The binder in this study covered a mostly helical patch on acyl carrier protein from Azospirillum, where exposed leucines, a valine and a proline lie among charged side chains and neighbouring loops. It was a 92-residue minibinder that met this surface with the face of a β-sheet and one loop.

Target sequence: MDKSMERENVSTLLLEVMQSVFFDPGITIDDETVAEDVNGWDSLSHVRLLLAIEKKFSITIGPLEADRLKNVGELIDLIQKKMAG

Starting binder: MKEIEYGDNYVLMLFDLTKISKKDLKKEMKKVAKKLAKEYKVEIVGVFYDKFGNLVVEFDDENDISIYILLFYRKEGGKKNAFLLILIRKKN

A model of the two together, with the target as the first chain:
């Protein structure tokens, strides 16, 4: 993984992770996407998504900082920030 | 009643607590959290409700250990069942 990965590449990889975790290759996202927009995104799959993201991008996301995210756009920004740091 | 998932650097455990009364669930969760804090030498630093309405216990990240405990409900057969999720992981 490139430490300075472009936001567009982060978005693409995140989408692939989401499609895998939620077993739905038809998922699409944009910056305004919220959990309610995605079928199968519940309490358990949320934790599994965070674990899959941590593995994919080699980062750590705490539960509180994840809970503070308002949408997928903020999640992409957080992933990008953590990869740079 | 108990599911366990192992990853390279984590263990994810799921317990079915449906038989425990609703008022005792939060007490049991905090009891488990205190036991885990002692076992892994970490401290409970917060308790909050997340965006799904679930009760979460937050721990500090001492000793390169991150613990996440979540009390949540899942609808099964027209009734909500209570579950305790425990995630124990080592930092990457």
């Amino acid at each position: 993984m490139d430490k300075s990965m472009e936001r567009e590449n982060v978005s693409t990889l995140l989408l692939e992770v989401m499609q895998s975790v939620f077993f739905d290759p038809g998922i699409t996202i944009d910056d305004e996407t919220v959990a309610e927009d995605v079928n199968g995104w519940d309490s358990l799959s949320h934790v599994r998504l965070l674990l899959a993201i941590e593995k994919k991008f080699s980062i750590t996301i705490g539960p509180l900082e994840a809970d503070r995210l308002k949408n997928v756009g903020e999640l992409i920004d957080l992933i990008q920030k953590k990869m740079a740091g | 009643m108990k599911e366990i998932e192992y990853g390279d650097n984590y263990v994810l455990m799921l317990f079915d607590l449906t038989k425990i009364s609703k008022k005792d669930l939060k007490k049991e969760m905090k009891k488990v959290a205190k036991k885990l804090a002692k076992e892994y030498k970490v401290e409970i630093v917060g308790v909050f409700y997340d965006k799904f309405g679930n009760l979460v216990v937050e721990f500090d990240d001492e000793n390169d250990i991150s613990i996440y405990i979540l009390l949540f409900y899942r609808k099964e057969g027209g009734k909500k069942n209570a579950f305790l999720l425990i995630l124990i992981r080592k930092k990457n």

All structures and effects on binding here were computed, not measured. Each trial edited the working design, meaning the best binder so far, and was compared with it.

## Trial 1: Tyr10 to Ile

The binder's Tyr10, on strand 2, rested against the target's Leu51. With Ile there, the predicted verdict was an impaired binder. The variant could not be placed reliably on the target, so any reason is a guess, but Ile may lack the ring's reach.

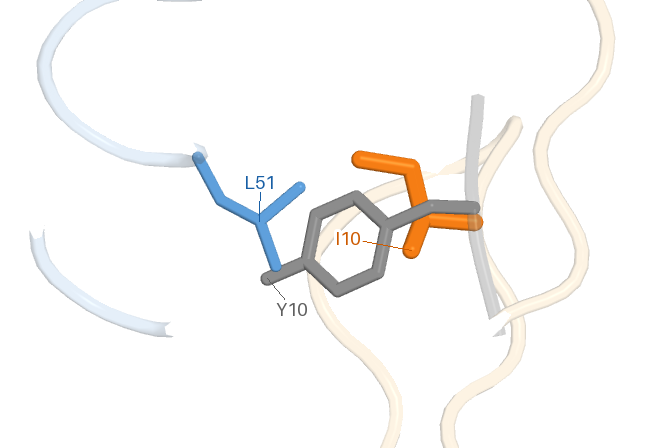
Tyr10 to Ile beside target Leu51, with the old side chain in gray, the new one in orange and target residues in blue. Dashes in these pictures mark polar contacts in a single prediction; the text counts only contacts that most of the models share.

## Trial 2: Leu85 to Phe

Leu85, on binder strand 6, lay against the target's Leu44 and Val47. Following the edit to Phe, the binder was predicted to bind more weakly. No dependable bound arrangement emerged; perhaps the ring was too bulky for this spot.

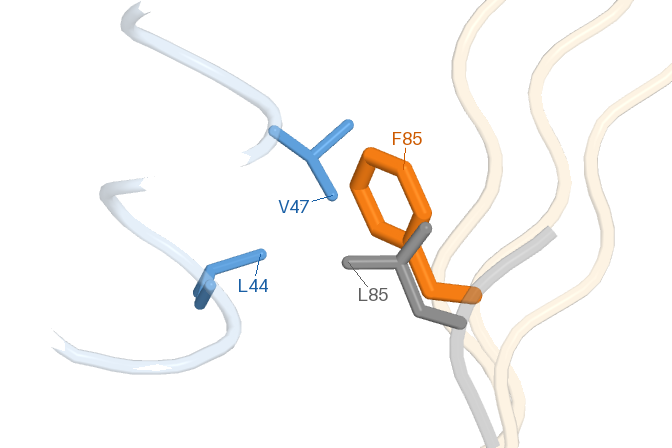
Leu85 to Phe, with target Leu44 and Val47.

## Trial 3: Arg74 to Trp

Trp was tried in place of Arg74, on binder strand 5, which touched the target's Leu44. Modelled binding dropped. The binder's position became uncertain, leaving no trustworthy contacts to explain why.

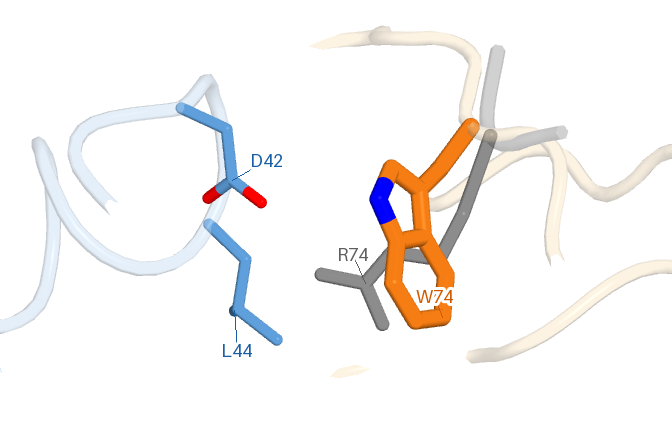
Arg74 to Trp, laid onto the earlier design's pose, with target Asp42 and Leu44.

## Trial 4: Tyr68 to Leu

Also on strand 5, Tyr68 covered the target's Val47 and Pro63. The Leu variant was computed to be a roughly equivalent binder. Leu kept only the contact with target Pro63, and binder Phe52 lost touch with target Asp42. The aromatic ring seemed dispensable, but the edit was not kept.

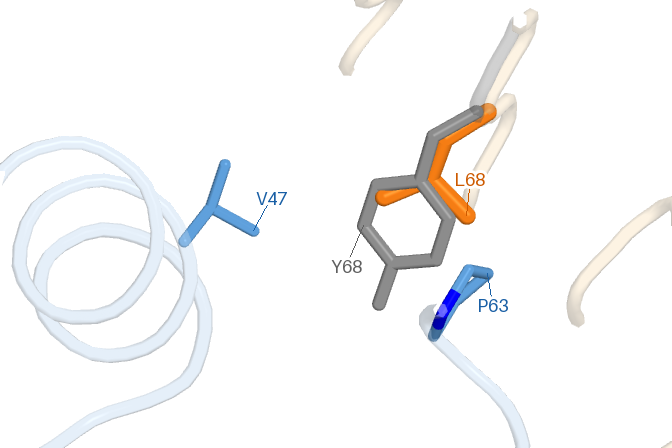
Tyr68 to Leu, with target Val47 and Pro63.

## Trial 5: Asn54 to Ala

Asn54, on binder strand 4, hydrogen-bonded to the target's Ser43. After the edit to Ala, the binder was predicted to bind more strongly, and it became the working design. Ala only grazed that serine, but binder Phe52 now reached it, and binder Leu70 met target Val47. A smaller side chain probably let its neighbours settle closer, outweighing the lost bond.

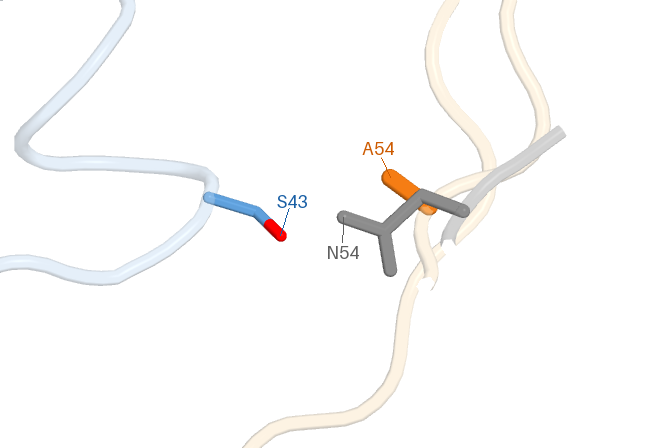
Asn54 to Ala, with target Ser43.

## Trial 6: Glu5 to Asp, Phe48 to Met, Leu70 to Gln

In the binder, Glu5 (strand 1) formed a salt bridge with target Arg48, Phe48 (strand 3) touched target Leu64 and Asp67, and Leu70 (strand 5) touched target Val47. With all three edited, predicted binding fell. The shorter Asp lost the bridge, Met kept only target Leu64, and Gln turned to target Ser43, hydrogen-bonding to its backbone. No single edit can be blamed.

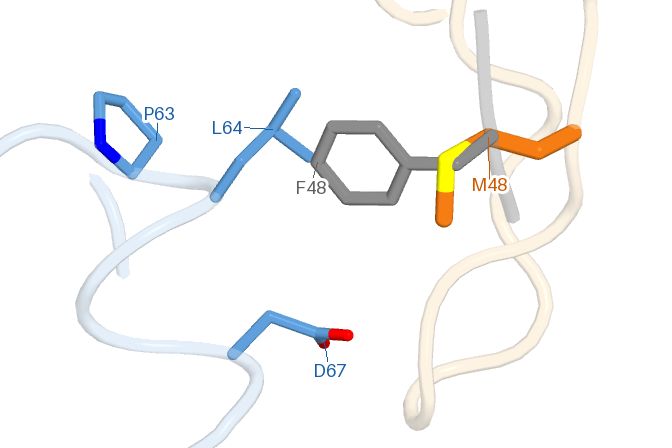
Phe48 to Met, with target Pro63, Leu64 and Asp67.

## Trial 7: Leu12 to Glu

Leu12, on binder strand 2, brushed the target's Val47, Arg48 and Leu51. The computed verdict on Glu was a poorer binder. Glu12 paired with target Arg48, but the binder shifted, gaining some contacts while its Glu5 lost that arginine and two bonds to the target backbone broke. The new salt bridge apparently just replaced an existing one.

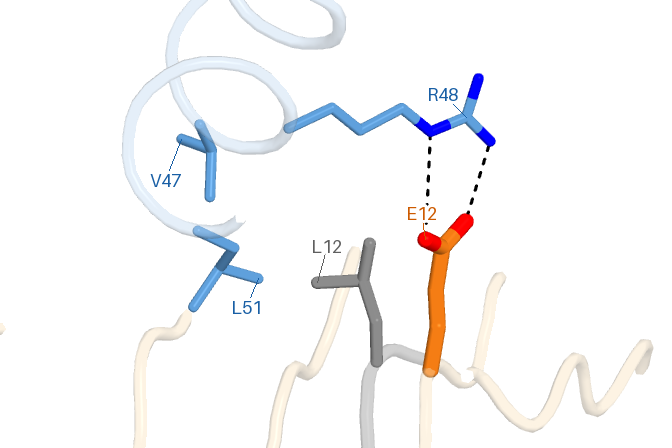
Leu12 to Glu, with target Val47, Arg48 and Leu51.

## Trial 8: Ala54 to Leu

The binder's Ala54 sat just within reach of target Ser43. With Leu in its place, the binder was expected to bind far more weakly. Leu made no better contact, while binder Phe52 lost target Ala35 and Trp41, and binder Phe48 lost target Asp67. The added bulk likely propped this region away from the target.

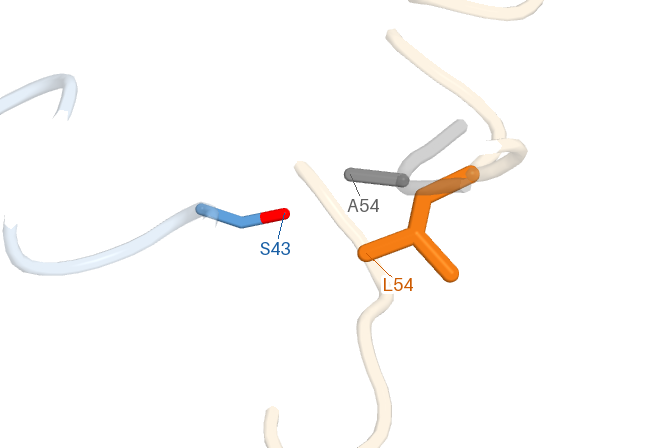
Ala54 to Leu, with target Ser43.

## Trial 9: Glu5 to Arg

Arg was tried at binder Glu5, the salt-bridge partner of target Arg48. Modelled binding dropped sharply. Arg5 found no lasting partner, and the binder's Leu70 and Leu85 lost target Val47 and Leu44, respectively. Reversing the charge plausibly turned attraction into repulsion.

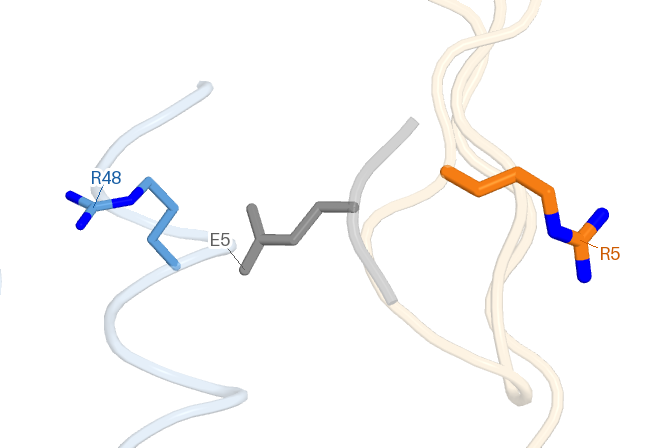
Glu5 to Arg, with target Arg48.

## Trial 10: Arg89 to Lys

Arg89, on binder strand 6, made a salt bridge with target Glu54 and a hydrogen bond to the backbone of target Ile61. The Lys variant was predicted to be an improved binder and was carried forward. Lys kept the bridge but not the hydrogen bond, and binder Asn92 also lost a bond to the target backbone. These contacts do not explain the gain.

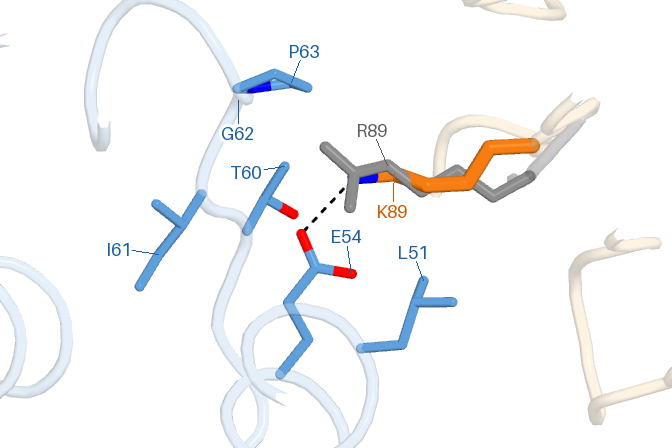
Arg89 to Lys, with target Leu51, Glu54 and Thr60 through Pro63.

## Trial 11: Phe48 to Trp, Ile69 to Leu, Leu71 to Ala

Binder Phe48 lay on target Leu64 and Asp67, whereas Ile69 and Leu71, on binder strand 5, had no regular target contact. Following these edits, predicted binding was stronger, and all three entered the working design. Trp spanned target Pro63 and Leu64, and the other two stayed off the interface. The broader ring may suit that nonpolar patch, though its effect was not isolated.

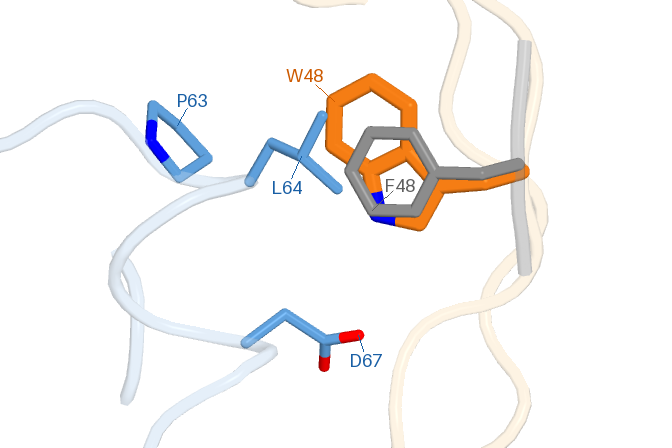
Phe48 to Trp, with target Pro63, Leu64 and Asp67.

## Trial 12: Tyr68 to Met

Met was tried at binder Tyr68, which by now rested only on target Pro63. Computed binding declined. Met touched both Val47 and Pro63 on the target, so lost contact was not the explanation. Since Leu had been tolerated, the greater flexibility of Met is one possible cost.

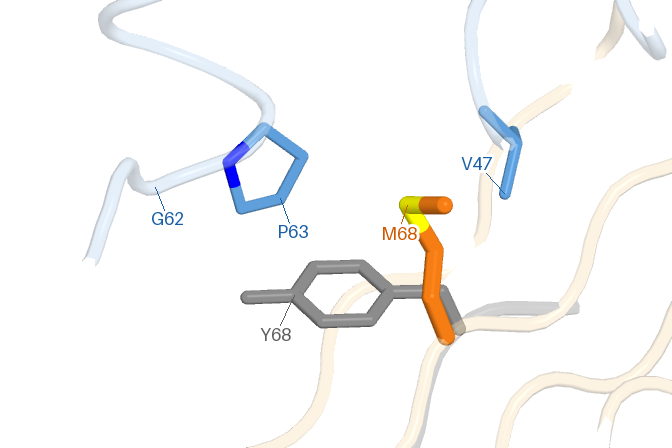
Tyr68 to Met, with target Val47, Gly62 and Pro63.

## Trial 13: Leu85 to Gln

Binder Leu85 still nestled against target Leu44 and Val47. For Gln, the predicted verdict was a severely impaired binder. Gln held only the valine, and binder Asp50 came near the like-charged target Asp67. A polar amide was probably a poor match for this greasy surface.

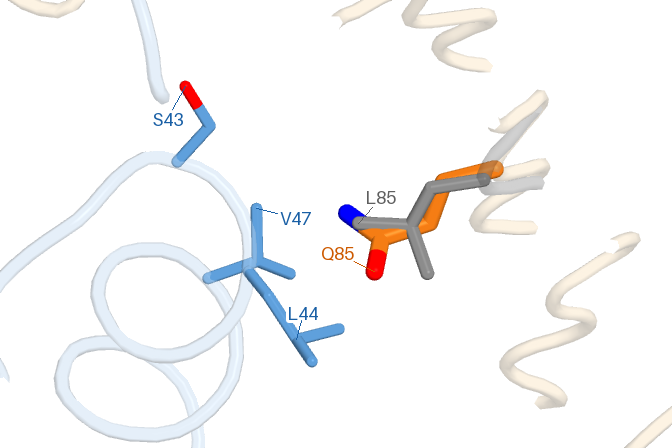
Leu85 to Gln, with target Ser43, Leu44 and Val47.

## Trial 14: Lys19 to Gly

Lys19 sat in a binder loop away from the target. Once it became Gly, the binder was modelled as binding more weakly. Gly made no contact either, yet the binder's Leu12, Trp48 and Leu85 all lost some nonpolar packing. Glycine's flexibility might have affected the fold, but the link is unclear.

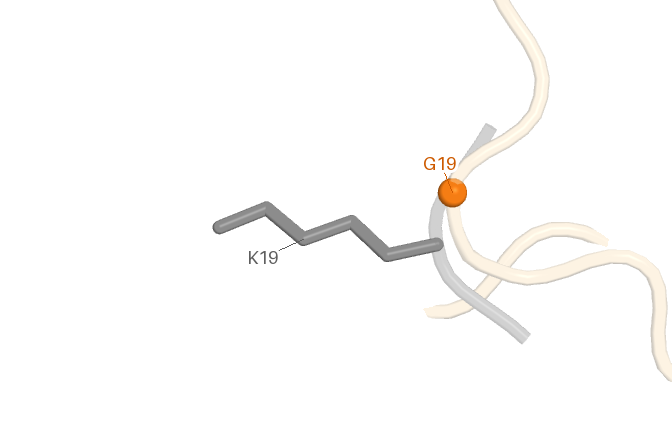
Lys19 to Gly, with no target residue close enough to draw.

## Trial 15: Ala54 to Gly, Tyr68 to His, Leu85 to Asn

The binder's Ala54 skimmed target Ser43, its Tyr68 met target Pro63, and its Leu85 met target Leu44 and Val47. With these edits together, predicted binding fell steeply. Gly and His kept the old contacts, but Asn lost the valine. That echoes Gln at position 85, although the other edits may have contributed.

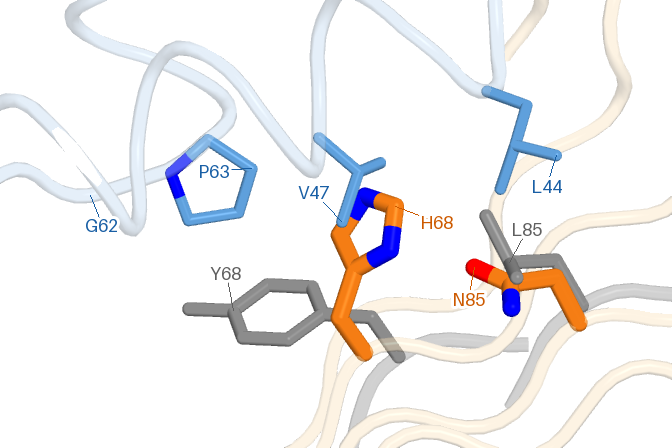
Leu85 to Asn and Tyr68 to His, with target Leu44, Val47, Gly62 and Pro63.

## Trial 16: Lys51 to Pro, Tyr68 to Leu, Arg74 to Lys

Lys51, in a binder loop, hydrogen-bonded through its backbone to target Asp67 and also bonded to the backbone of target Leu69. Binder Tyr68 touched target Pro63, and binder Arg74 now formed a salt bridge with target Asp42. The computed verdict was a much poorer binder. Lys74 kept the bridge and Leu68 made only glancing contact, while Pro51 lost both hydrogen bonds. Proline has no backbone NH to donate, which may have mattered.

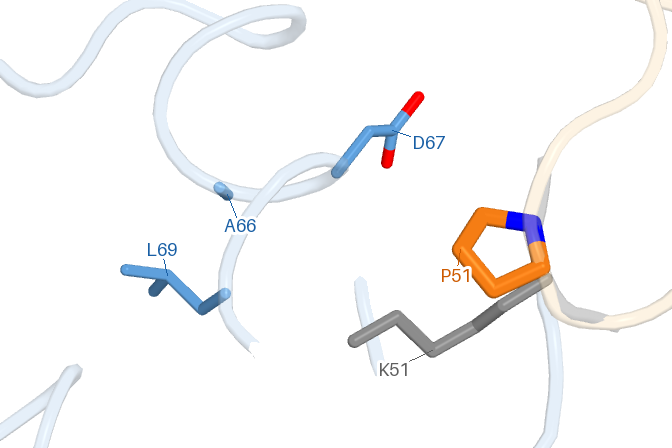
Lys51 to Pro, with target Ala66, Asp67 and Leu69.

## Trial 17: Met1 to His, Tyr68 to Leu, Arg74 to Lys

Binder Met1 had no stable target contact, while the binder's Tyr68 and Arg74 engaged target Pro63 and Asp42, respectively. Following these edits, the binder was predicted to bind about as strongly as before, and the working design stood. His1 stayed off the interface, and the other two kept their partners. Because those two edits also appeared in trial 16, Pro51 was the likely cause of that loss.

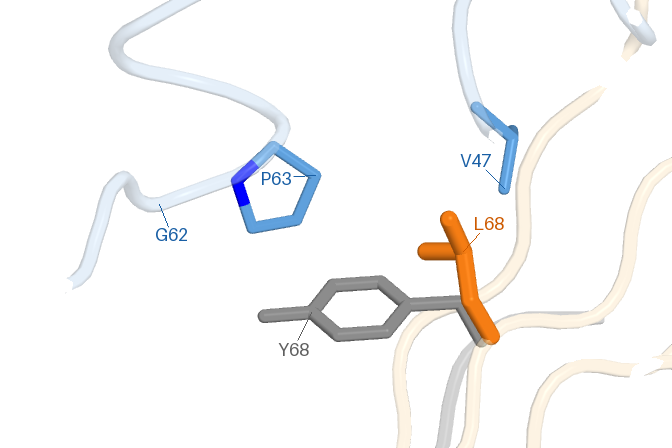
Tyr68 to Leu, with target Val47, Gly62 and Pro63.

## Trial 18: Arg74 to Asn

Asn was tried at binder Arg74, which paired with target Asp42. Modelled binding held about steady, and the edit was not adopted. A hydrogen bond to the same aspartate replaced the salt bridge, suggesting that a neutral polar partner was enough.

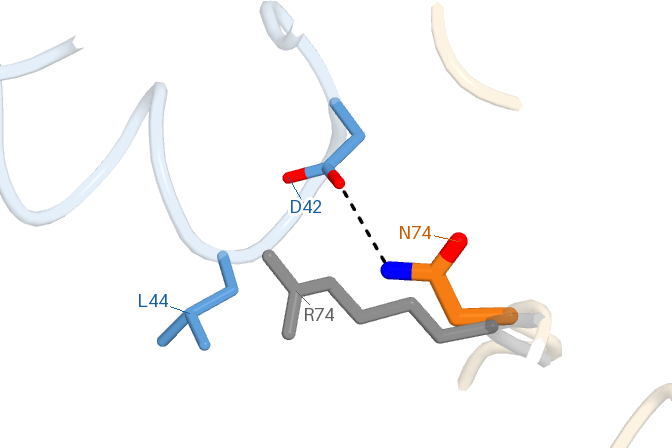
Arg74 to Asn, with target Asp42 and Leu44.

## Trial 19: Phe52 to Ile, Phe72 to Arg, Arg74 to His

The binder's loop residue Phe52 sat among the target's Ala35, Trp41, Asp42, Ser43 and His46. On binder strand 5, Phe72 covered target Ser43 and Leu44, and Arg74 paired with target Asp42. The predicted verdict was a greatly impaired binder. It had no reliable placement on the target; losing both phenyl rings is a plausible reason, but the edits cannot be separated.

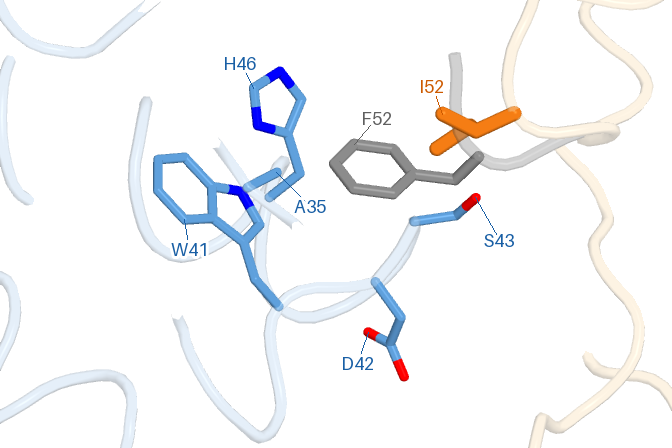
Phe52 to Ile, laid onto the earlier design's pose, with target Ala35, Trp41, Asp42, Ser43 and His46.

## The final design and what the target wants

The best design came from trial 11. It carried Asn54 to Ala, Arg89 to Lys, Phe48 to Trp, Ile69 to Leu and Leu71 to Ala, and was predicted to bind far better than the start, with a confidently modelled interface.

Final binder: MKEIEYGDNYVLMLFDLTKISKKDLKKEMKKVAKKLAKEYKVEIVGVWYDKFGALVVEFDDENDISIYLLAFYRKEGGKKNAFLLILIKKKN

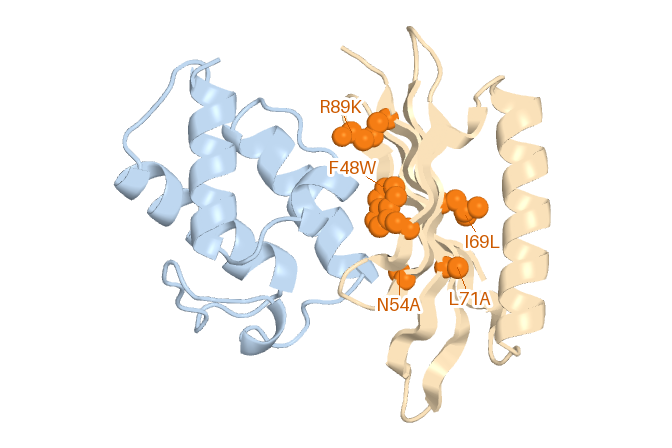
The final complex, with the target in pale blue, the binder in pale orange and side chains that differ from the start as orange spheres.

The predictions favored a nonpolar centre, with binder Leu85 on target Leu44 and Val47, binder Leu12 on the same valine, and binder Tyr10 and Leu87 on target Leu51. The best design also placed its Phe52 near target Trp41 and His46, its Phe72 on target Ser43 and Leu44, and its Trp48 on target Pro63 and Leu64, though none of these rings was edited alone. Binder position 54 did best with a small Ala, and position 68 accepted Tyr or Leu.

Around the edge, the predictions favored complementary partners: binder Glu5 for target Arg48, binder Lys89 for target Glu54, and Arg, Lys or Asn at binder position 74 for target Asp42. They also favored keeping binder Lys51 bonded to target Asp67 and Leu69. In the binder, they argued against polar or aromatic replacements for Leu85, bulk at 54, positive charge at 5, Ile at 10, Glu at 12, Met at 68, Trp at 74, Gly at 19 and, most likely, Pro at 51.